# Nanobody variants against a Cellvibrionaceae pseudouridine synthase

Target, pseudouridine synthase from Cellvibrionaceae: MTAVLSILSAIETELKSTQLWSEQRPSDEALASSQPFCIDTLTLPQWIQFVLLERLKHMIKLDTPLPAQCGVAPMAEEYFKPTNDGQRLIALLNELDQVLSRQTTR

Starting nanobody, numbered sequentially along the chain: QVQLVESGGGLVQAGGSLRLSCAASGITLRYYNTGWYRQAPGKERELVAGIEAFFLDIYYADSVKGRFTISRDNAKNTVYLQMNSLKPEDTAVYYCAANPIGFPGLVYWGQGTQVTVSS

Co-folded model of the target and the binder:
């Protein structure tokens, strides 16, 4: 729990320091797409900010089981491949993936 | 090069069952939103069932809830649609789709598999 929250805070800080943090929240329609595949209205930094961070913090607050086999770092590697940017963010997402993987349900 | 290959379609009598498979290559389905669409003659393509990539939330169209079950086997890089209690209205070409998080508008499609439900 505490380790996950610390990583989420570091991810937020990294998004802000690299100019990937959005000052405006996407519309409710973009966030609540009726097509489950259509988290396609958000770029990866926006999805991290408005979906991943928010939902994980909420699940921790409610003591709800967290995702056990997560792969957000591979998604970020693909997203940043053309620019060779985001290496610090990818490293933080790798830490998140590893910590979440250790929280497997029995 | 990304390829999605559907299989398991065919002719079945009303009340019967079929299991569709979609084997992927060139991508790891675990990191993609995945699902099944269908298109009946003269109708628009509609989303039938889907699995969200990270949180694994599952969606079903109202017309198939309780009859269809979507699942994914990450080791086989394959997504399935178990279709029970089939009705003639389920007759359509069924398509597998995959969509990566963070790339708006990018969707990979399979070639489709025909499902025909006779009365």
């Amino acid at each position: 729990m505490t380790a996950v929250l610390s990583i989420l805070s570091a991810i937020e800080t990294e998004l802000k320091s690299t100019q990937l943090w959005s000052e405006q929240r996407p519309s409710d329609e973009a966030l609540a797409s009726s097509q489950p595949f259509c988290i396609d209205t958000l770029t990866l930094p926006q999805w991290i900010q408005f979906v991943l961070l928010e939902r994980l913090k909420h699940m921790i607050k409610l003591d709800t089981p967290l995702p056990a086999q997560c792969g957000v770092a591979p998604m970020a590697e693909e997203y940043f491949k053309p620019t060779n940017d985001g290496q610090r963010l990818i490293a933080l997402l790798n830490e998140l993936d590893q910590v979440l993987s250790r929280q497997t349900t029995r | 090069q990304v390829q999605l290959v559907e299989s398991g379609g065919g002719l079945v009598q009303a009340g019967g069952s079929l299991r569709l498979s979609c084997a992927a290559s060139g991508i790891t389905l675990r990191y993609y939103n995945t699902g099944w669409y269908r298109q009946a003659p003269g109708k628009e393509r509609e989303l039938v069932a889907g699995i969200e990539a990270f949180f694994l939330d599952i969606y079903y169209a109202d017309s198939v809830k309780g009859r269809f079950t979507i699942s994914r086997d990450n080791a086989k890089n394959t997504v399935y649609l178990q279709m029970n209690s089939l009705k003639p209205e389920d007759t359509a070409v069924y398509y597998c789709a995959a969509n990566p998080i963070g790339f708006p508008g990018l969707v990979y499609w399979g070639q489709g598999t025909q499902v025909t439900v006779s009365s």

All structures, and every verdict on whether a swap strengthens, weakens or maintains binding, come from computation rather than measurement.

## N99A, I101L, G102L and P104R

The first variant alters CDR3, where I101 rests on target W47 and M75 and P104 on target L42. Nanobody N99 grazes target F37, and G102 lies loosely beside target L42–L44 and Y79.

Together, the swaps are predicted to impair binding, so the starting design stays. L101 keeps the old partners and L102 meets target L44, E78 and Y79, but R104 finds no stable contact. Nanobody Y31 also loses target P74, and F103 loses target E78. No single swap can be blamed.

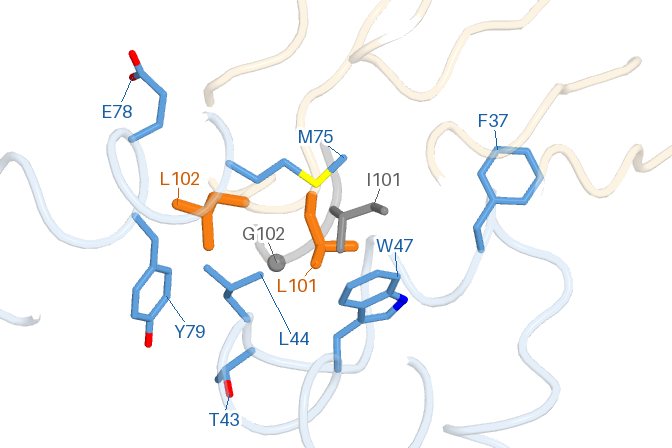
G102L and I101L near target L44, W47, M75 and Y79, with old side chains gray, new ones orange and target residues blue. Throughout, dashed lines are the polar contacts of just the one model drawn; the discussion ignores those that don't recur across predictions.

## F54V

In CDR2, the ring of F54 lies against target W47, L52, P67, C70 and V72.

The calculation favors valine, and this variant becomes the best design so far. V54 retains only target W47 and C70, while nanobody G105 gains a backbone hydrogen bond with target I39. A smaller hydrophobic side chain may let the nanobody settle so that CDR3 meets the target more closely.

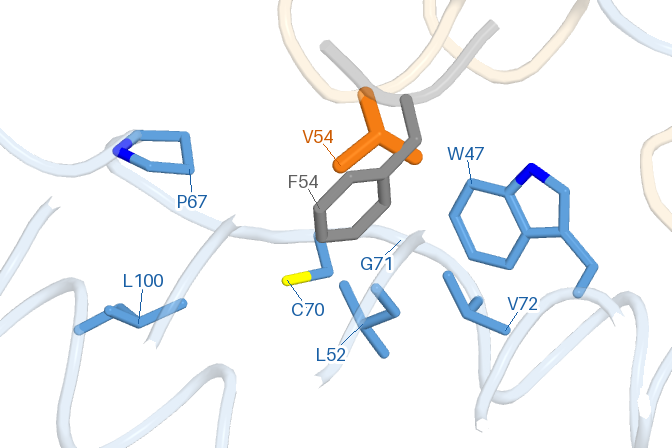
F54V with target W47, L52, P67, C70 and V72.

## Y31F, V54A, F55N and I101V

These swaps span the three CDRs. Y31 contacts target G71, V54 contacts target W47 and C70, and I101 also touches W47. Nanobody F55 lies against the target helix bearing L52, R55, L56 and M59.

The predicted effect is strongly negative, and the variant is dropped. It cannot be placed reliably on the target. Stripping hydrophobic surface from neighboring positions 54 and 55 is a plausible cause, although the swaps are not separated here.

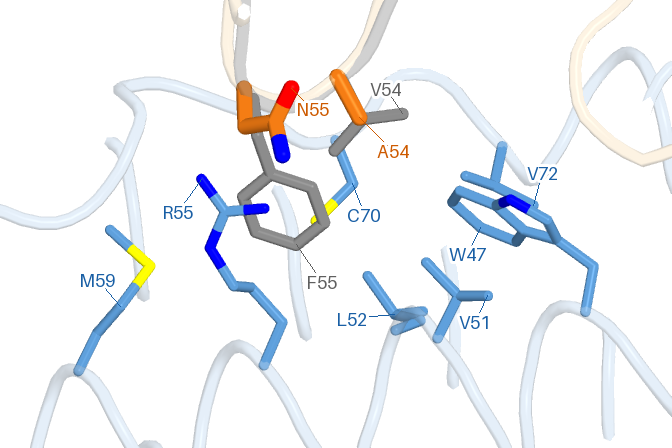
F55N and V54A laid onto the earlier design's pose, with target W47, L52, R55, M59 and C70.

## G102I

In the best design so far, G102 of CDR3 forms a backbone-to-backbone hydrogen bond with target L44.

Isoleucine underperforms badly in silico and is not kept. No dependable binding mode emerges. Glycine allows close approach and unusual backbone angles, and a β-branched residue probably interferes with one or both.

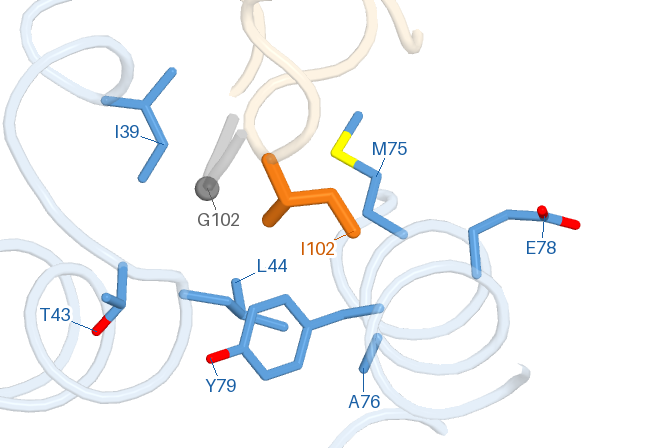
G102I with target T43, L44, M75 and Y79.

## G102S and P104L

This variant replaces G102, the backbone partner of target L44, along with P104, which sits against target D40, L42 and T43.

The pair is heavily disfavored by the calculation and is discarded. S102 touches target W47 but lacks the bond to L44, and L104 reaches only target D40. The bond from nanobody G105 to target I39 also disappears. The glycine and proline may together shape CDR3 to fit this target loop.

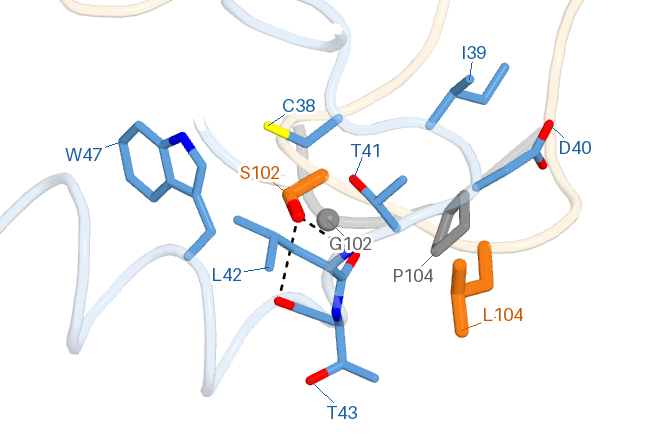
P104L and G102S with target I39, D40, L42, T43 and W47.

## I101V

Nanobody I101, in CDR3, leans on target W47.

Shortening it to valine leaves predicted binding essentially unchanged, and the swap is not adopted. V101 touches target W47 and M75, and nanobody V54 also gains M75. Meanwhile, P104 loses target D40 and G105 loses its bond to target I39, so the gains and losses may cancel.

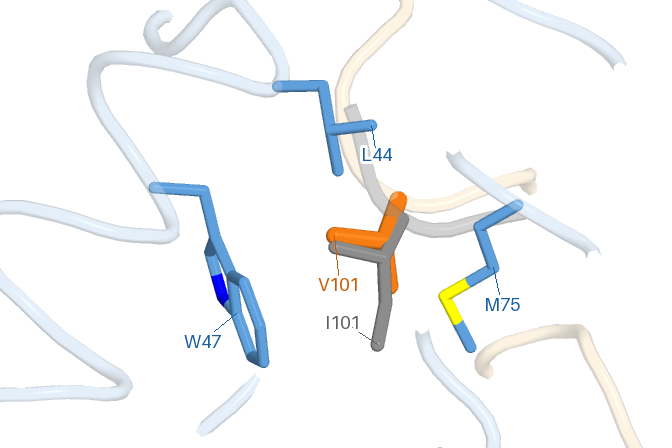
I101V with target L44, W47 and M75.

## I51L

I51, in CDR2, makes only glancing contact with target F37.

The calculation is indifferent to leucine, so isoleucine stays. L51 has no persistent target contact, which suggests that this position contributes little directly.

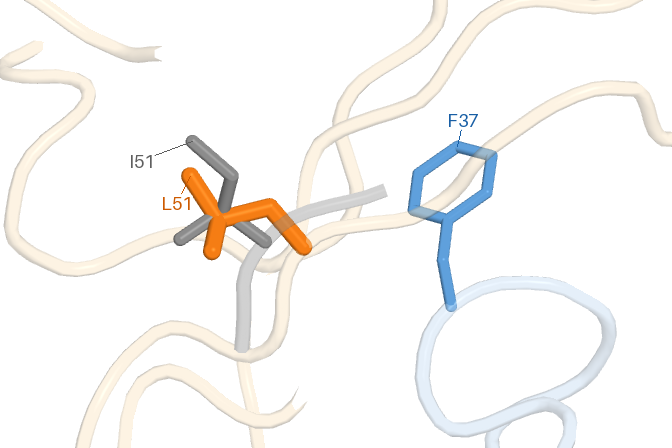
I51L beside target F37.

## N99H and I101V

In CDR3, N99 contacts target I39 and I101 contacts target W47.

This pair is predicted to improve binding and joins F54V in the best design so far. H99 stays on target I39, V101 touches target W47 and M75, and nanobody V54 trades target C70 for M75. Because I101V alone is neutral, the gain points to histidine, at least alongside V101. Its flat ring may cover the hydrophobic I39 better than an amide does.

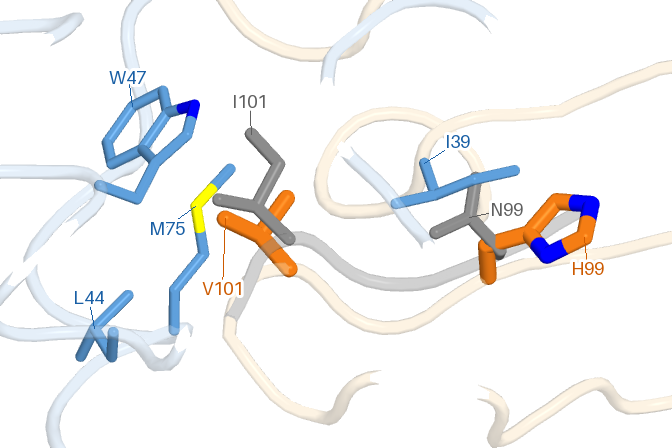
I101V and N99H with target I39, L44, W47 and M75.

## I51L with H99 and V101 in place

Nanobody I51 still only brushes target F37 when leucine is substituted again.

The predicted effect is neutral, and the swap is left out. L51 makes the same marginal contact, as might be expected of similar side chains at the edge of an interface.

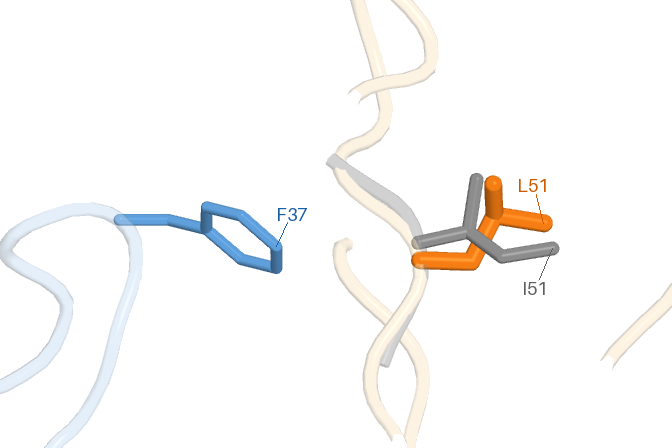
I51L next to target F37.

## F103R

F103 of CDR3 rests against E78 and Y79 on a target helix.

Arginine performs about equally in silico and is not taken forward at this point. R103 keeps target Y79 but loses E78, and no salt bridge appears despite the opposite charges. Its long side chain may substitute adequately for the ring against the tyrosine.

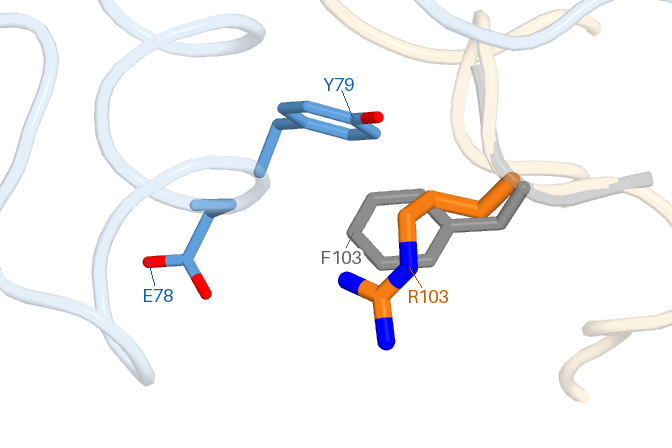
F103R with target E78 and Y79.

## G102L

Leucine replaces nanobody G102, whose backbone is hydrogen-bonded to that of target L44.

The swap is predicted to impair binding severely and is rejected. As with isoleucine, no reliable complex is obtained. Leucine is not β-branched, so the difficulty probably extends to added bulk or the loss of glycine's flexibility.

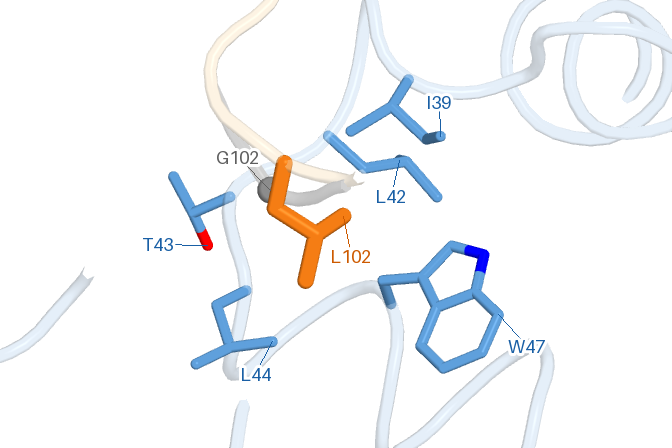
G102L with target I39, L42, T43, L44 and W47.

## L106I

L106, in CDR3, has no lasting contact with the target.

Isoleucine is neither favored nor disfavored, and the best design so far stands. I106 also stays clear of the target, which probably explains the tolerance. Nanobody V54 regains target C70 without evident benefit.

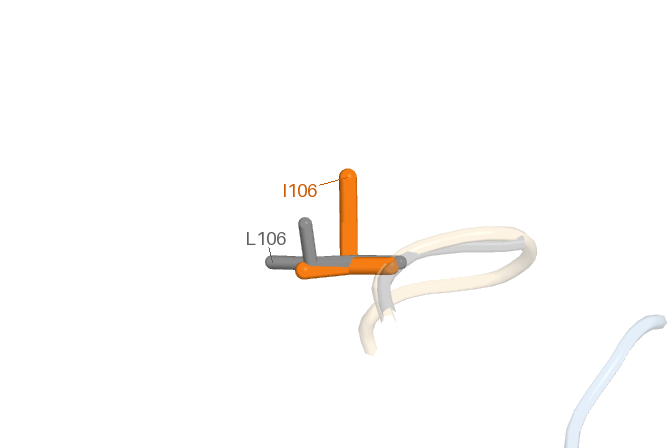
L106I, with no target residue close enough to be drawn.

## T34V, V54F, H99K and V101I

T34 in CDR1 makes no stable target contact. Nanobody V54 and V101, here returned to their starting identities, both touch target W47 and M75, while H99 covers target I39.

The variant underperforms in silico and is set aside. F54 recovers its broad contacts, including target L52, P67 and V72, and I101 touches target I39 and W47. K99 moves to target F37, which V34 also skims. The result fits the earlier preferences for V54 and H99, though the individual effects are unresolved.

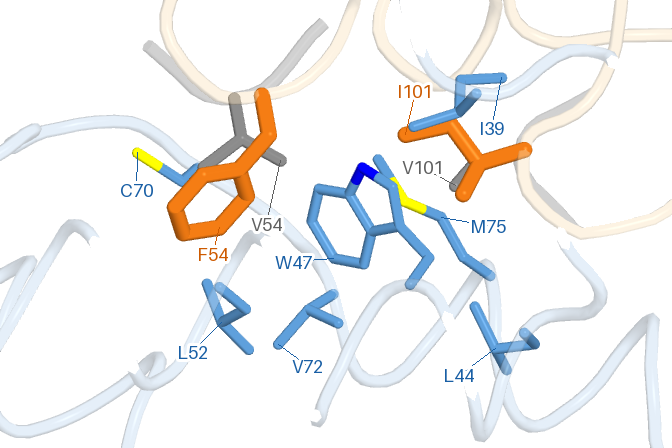
V54F and V101I with target I39, W47, L52, C70, V72 and M75.

## H99W and P104Y

Two large aromatics enter CDR3, replacing H99, which contacts target I39, and P104, which lies along target D40–T43.

The predicted effect is negative, so neither is retained. W99 shifts to target F37, and Y104 keeps only target D40. Among other rearrangements, nanobody F103 loses target E78 and V54 loses target M75. The larger rings may be unable to follow the target loop as closely.

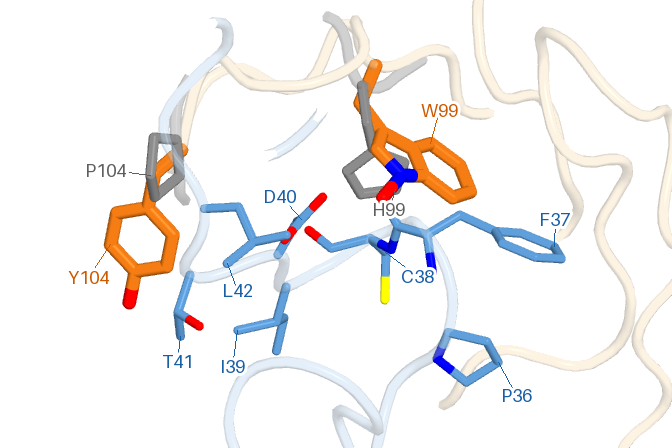
P104Y and H99W with target F37, I39, D40, T41 and L42.

## N33S

N33 in CDR1 sits against target F37 and I39.

Serine is disfavored by the calculation, and asparagine remains. S33 touches the same residues, so the contacts offer no clear explanation. The shorter side chain may simply fill the space less well.

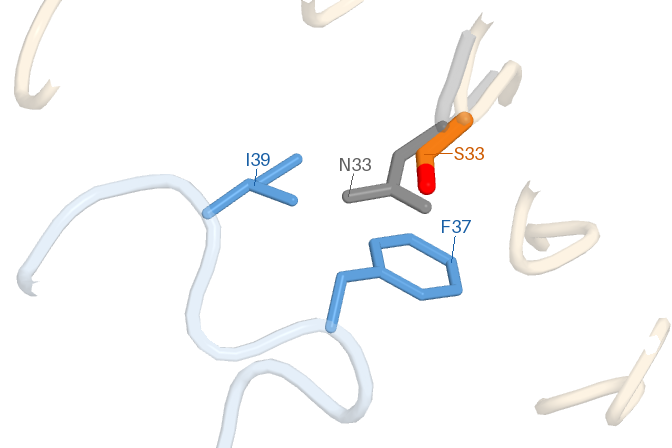
N33S with target F37 and I39.

## I51F, Y59G, G102Y and P104G

In CDR2, I51 grazes target F37 and Y59 rests on target P36. In CDR3, G102 bonds to the backbone of target L44 and P104 contacts target D40–T43.

This combination is predicted to impair binding and is not carried forward. F51 and G59 barely reach the target, and G104 has no steady partner. Y102 meets target L44, M75 and Y79 but lacks the backbone bond. A large residue can thus be accommodated at 102 in a remodelled loop, yet its contacts apparently fail to offset the losses.

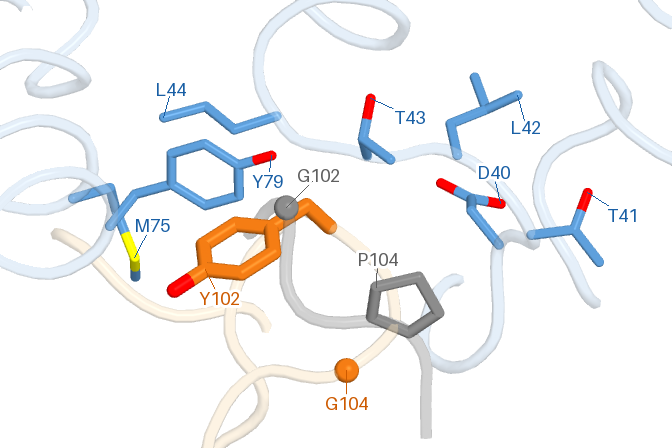
G102Y and P104G with target D40, L42, T43, L44, M75 and Y79.

## T34N, I51L, F103R and L106I

Nanobody T34 and L106 have no steady target partners, I51 skims target F37, and F103 contacts target E78 and Y79.

The variant outperforms the best design so far in silico and replaces it, with all four swaps kept. The contacts do not explain why: N34 and I106 remain off the target, L51 stays marginal, R103 keeps only Y79, and P104 loses target T43. Three of the swaps are neutral individually, so the gain could come from T34N, which is not tested alone, or from the combination.

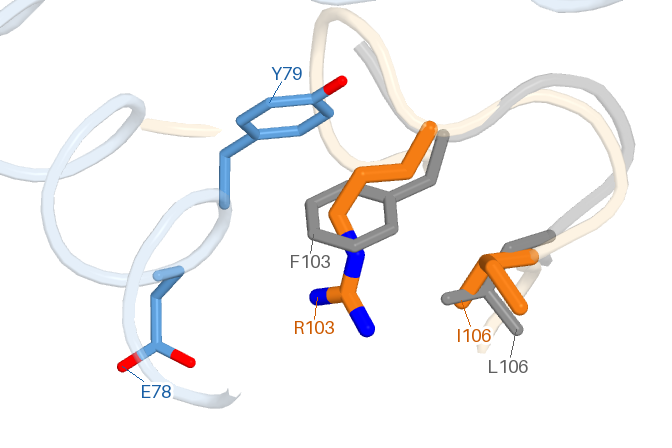
F103R and L106I, with target E78 and Y79.

## F55Y

This swap adds a hydroxyl to F55 of CDR2, whose ring lies among target L52, R55, L56, M59 and P67.

Tyrosine is strongly disfavored by the calculation, and phenylalanine stays. Y55 hydrogen-bonds to the backbone of target L52 but loses P67, and framework Y37 of the nanobody loses its hydrogen bond to target Q35. Fitting a polar group into this largely hydrophobic site probably costs more than the new bond returns.

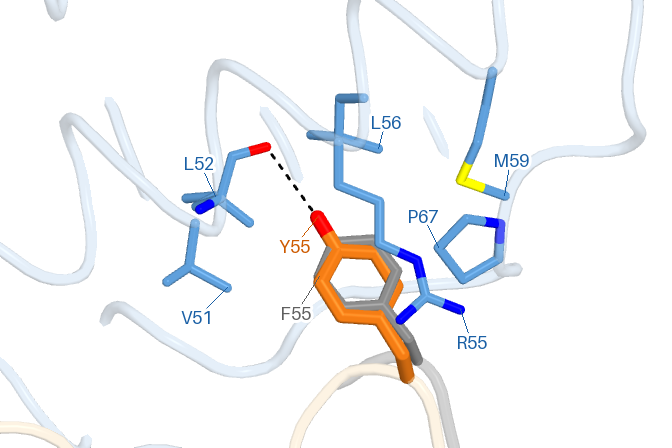
F55Y with target L52, R55, L56, M59 and P67.

## The final design and the target's preferences

The best design overall carries T34N, I51L, F54V, N99H, I101V, F103R and L106I. It far outperforms the starting nanobody in silico, and its interface is predicted with confidence.

Final sequence: QVQLVESGGGLVQAGGSLRLSCAASGITLRYYNNGWYRQAPGKERELVAGLEAVFLDIYYADSVKGRFTISRDNAKNTVYLQMNSLKPEDTAVYYCAAHPVGRPGIVYWGQGTQVTVSS

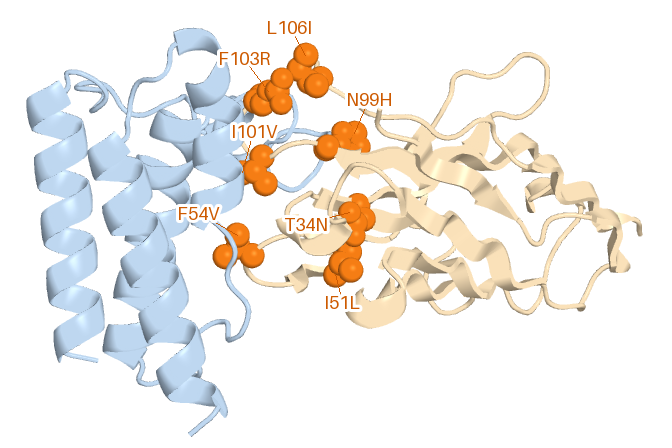
The final complex, with the target pale blue, the nanobody pale orange and side chains that differ from the start as orange spheres.

On the target's helices, the predictions favor hydrophobic side chains of carefully matched size. Nanobody position 55 suits phenylalanine, against target L52, R55, L56, M59 and P67, with nanobody D57 forming a salt bridge to R55. Target W47 and M75 are served by valine at 54, which is preferred to phenylalanine, and valine at 101, where isoleucine does about as well. Either phenylalanine or arginine at 103 can cover target Y79.

Along the target's Q35–L44 stretch, the predictions favor nanobody G102 for its backbone bond to L44, P104 against D40–L42, H99 against I39, and N33 against F37 and I39. Nanobody Y37, L47, E52 and Y59 add contacts to target Q35–F37, while R30 and Y31 reach target Q69, G71 and P74, although their separate contributions are untested. Nanobody positions 51 and 106 tolerate conservative swaps.

The calculations argue against a polar group at 55, serine at 33 and any of the tested replacements for G102. Every variant lacking P104 also fares worse, though always with other swaps present. An extra hydrogen bond or a wider set of contacts does not by itself improve predicted binding to this target.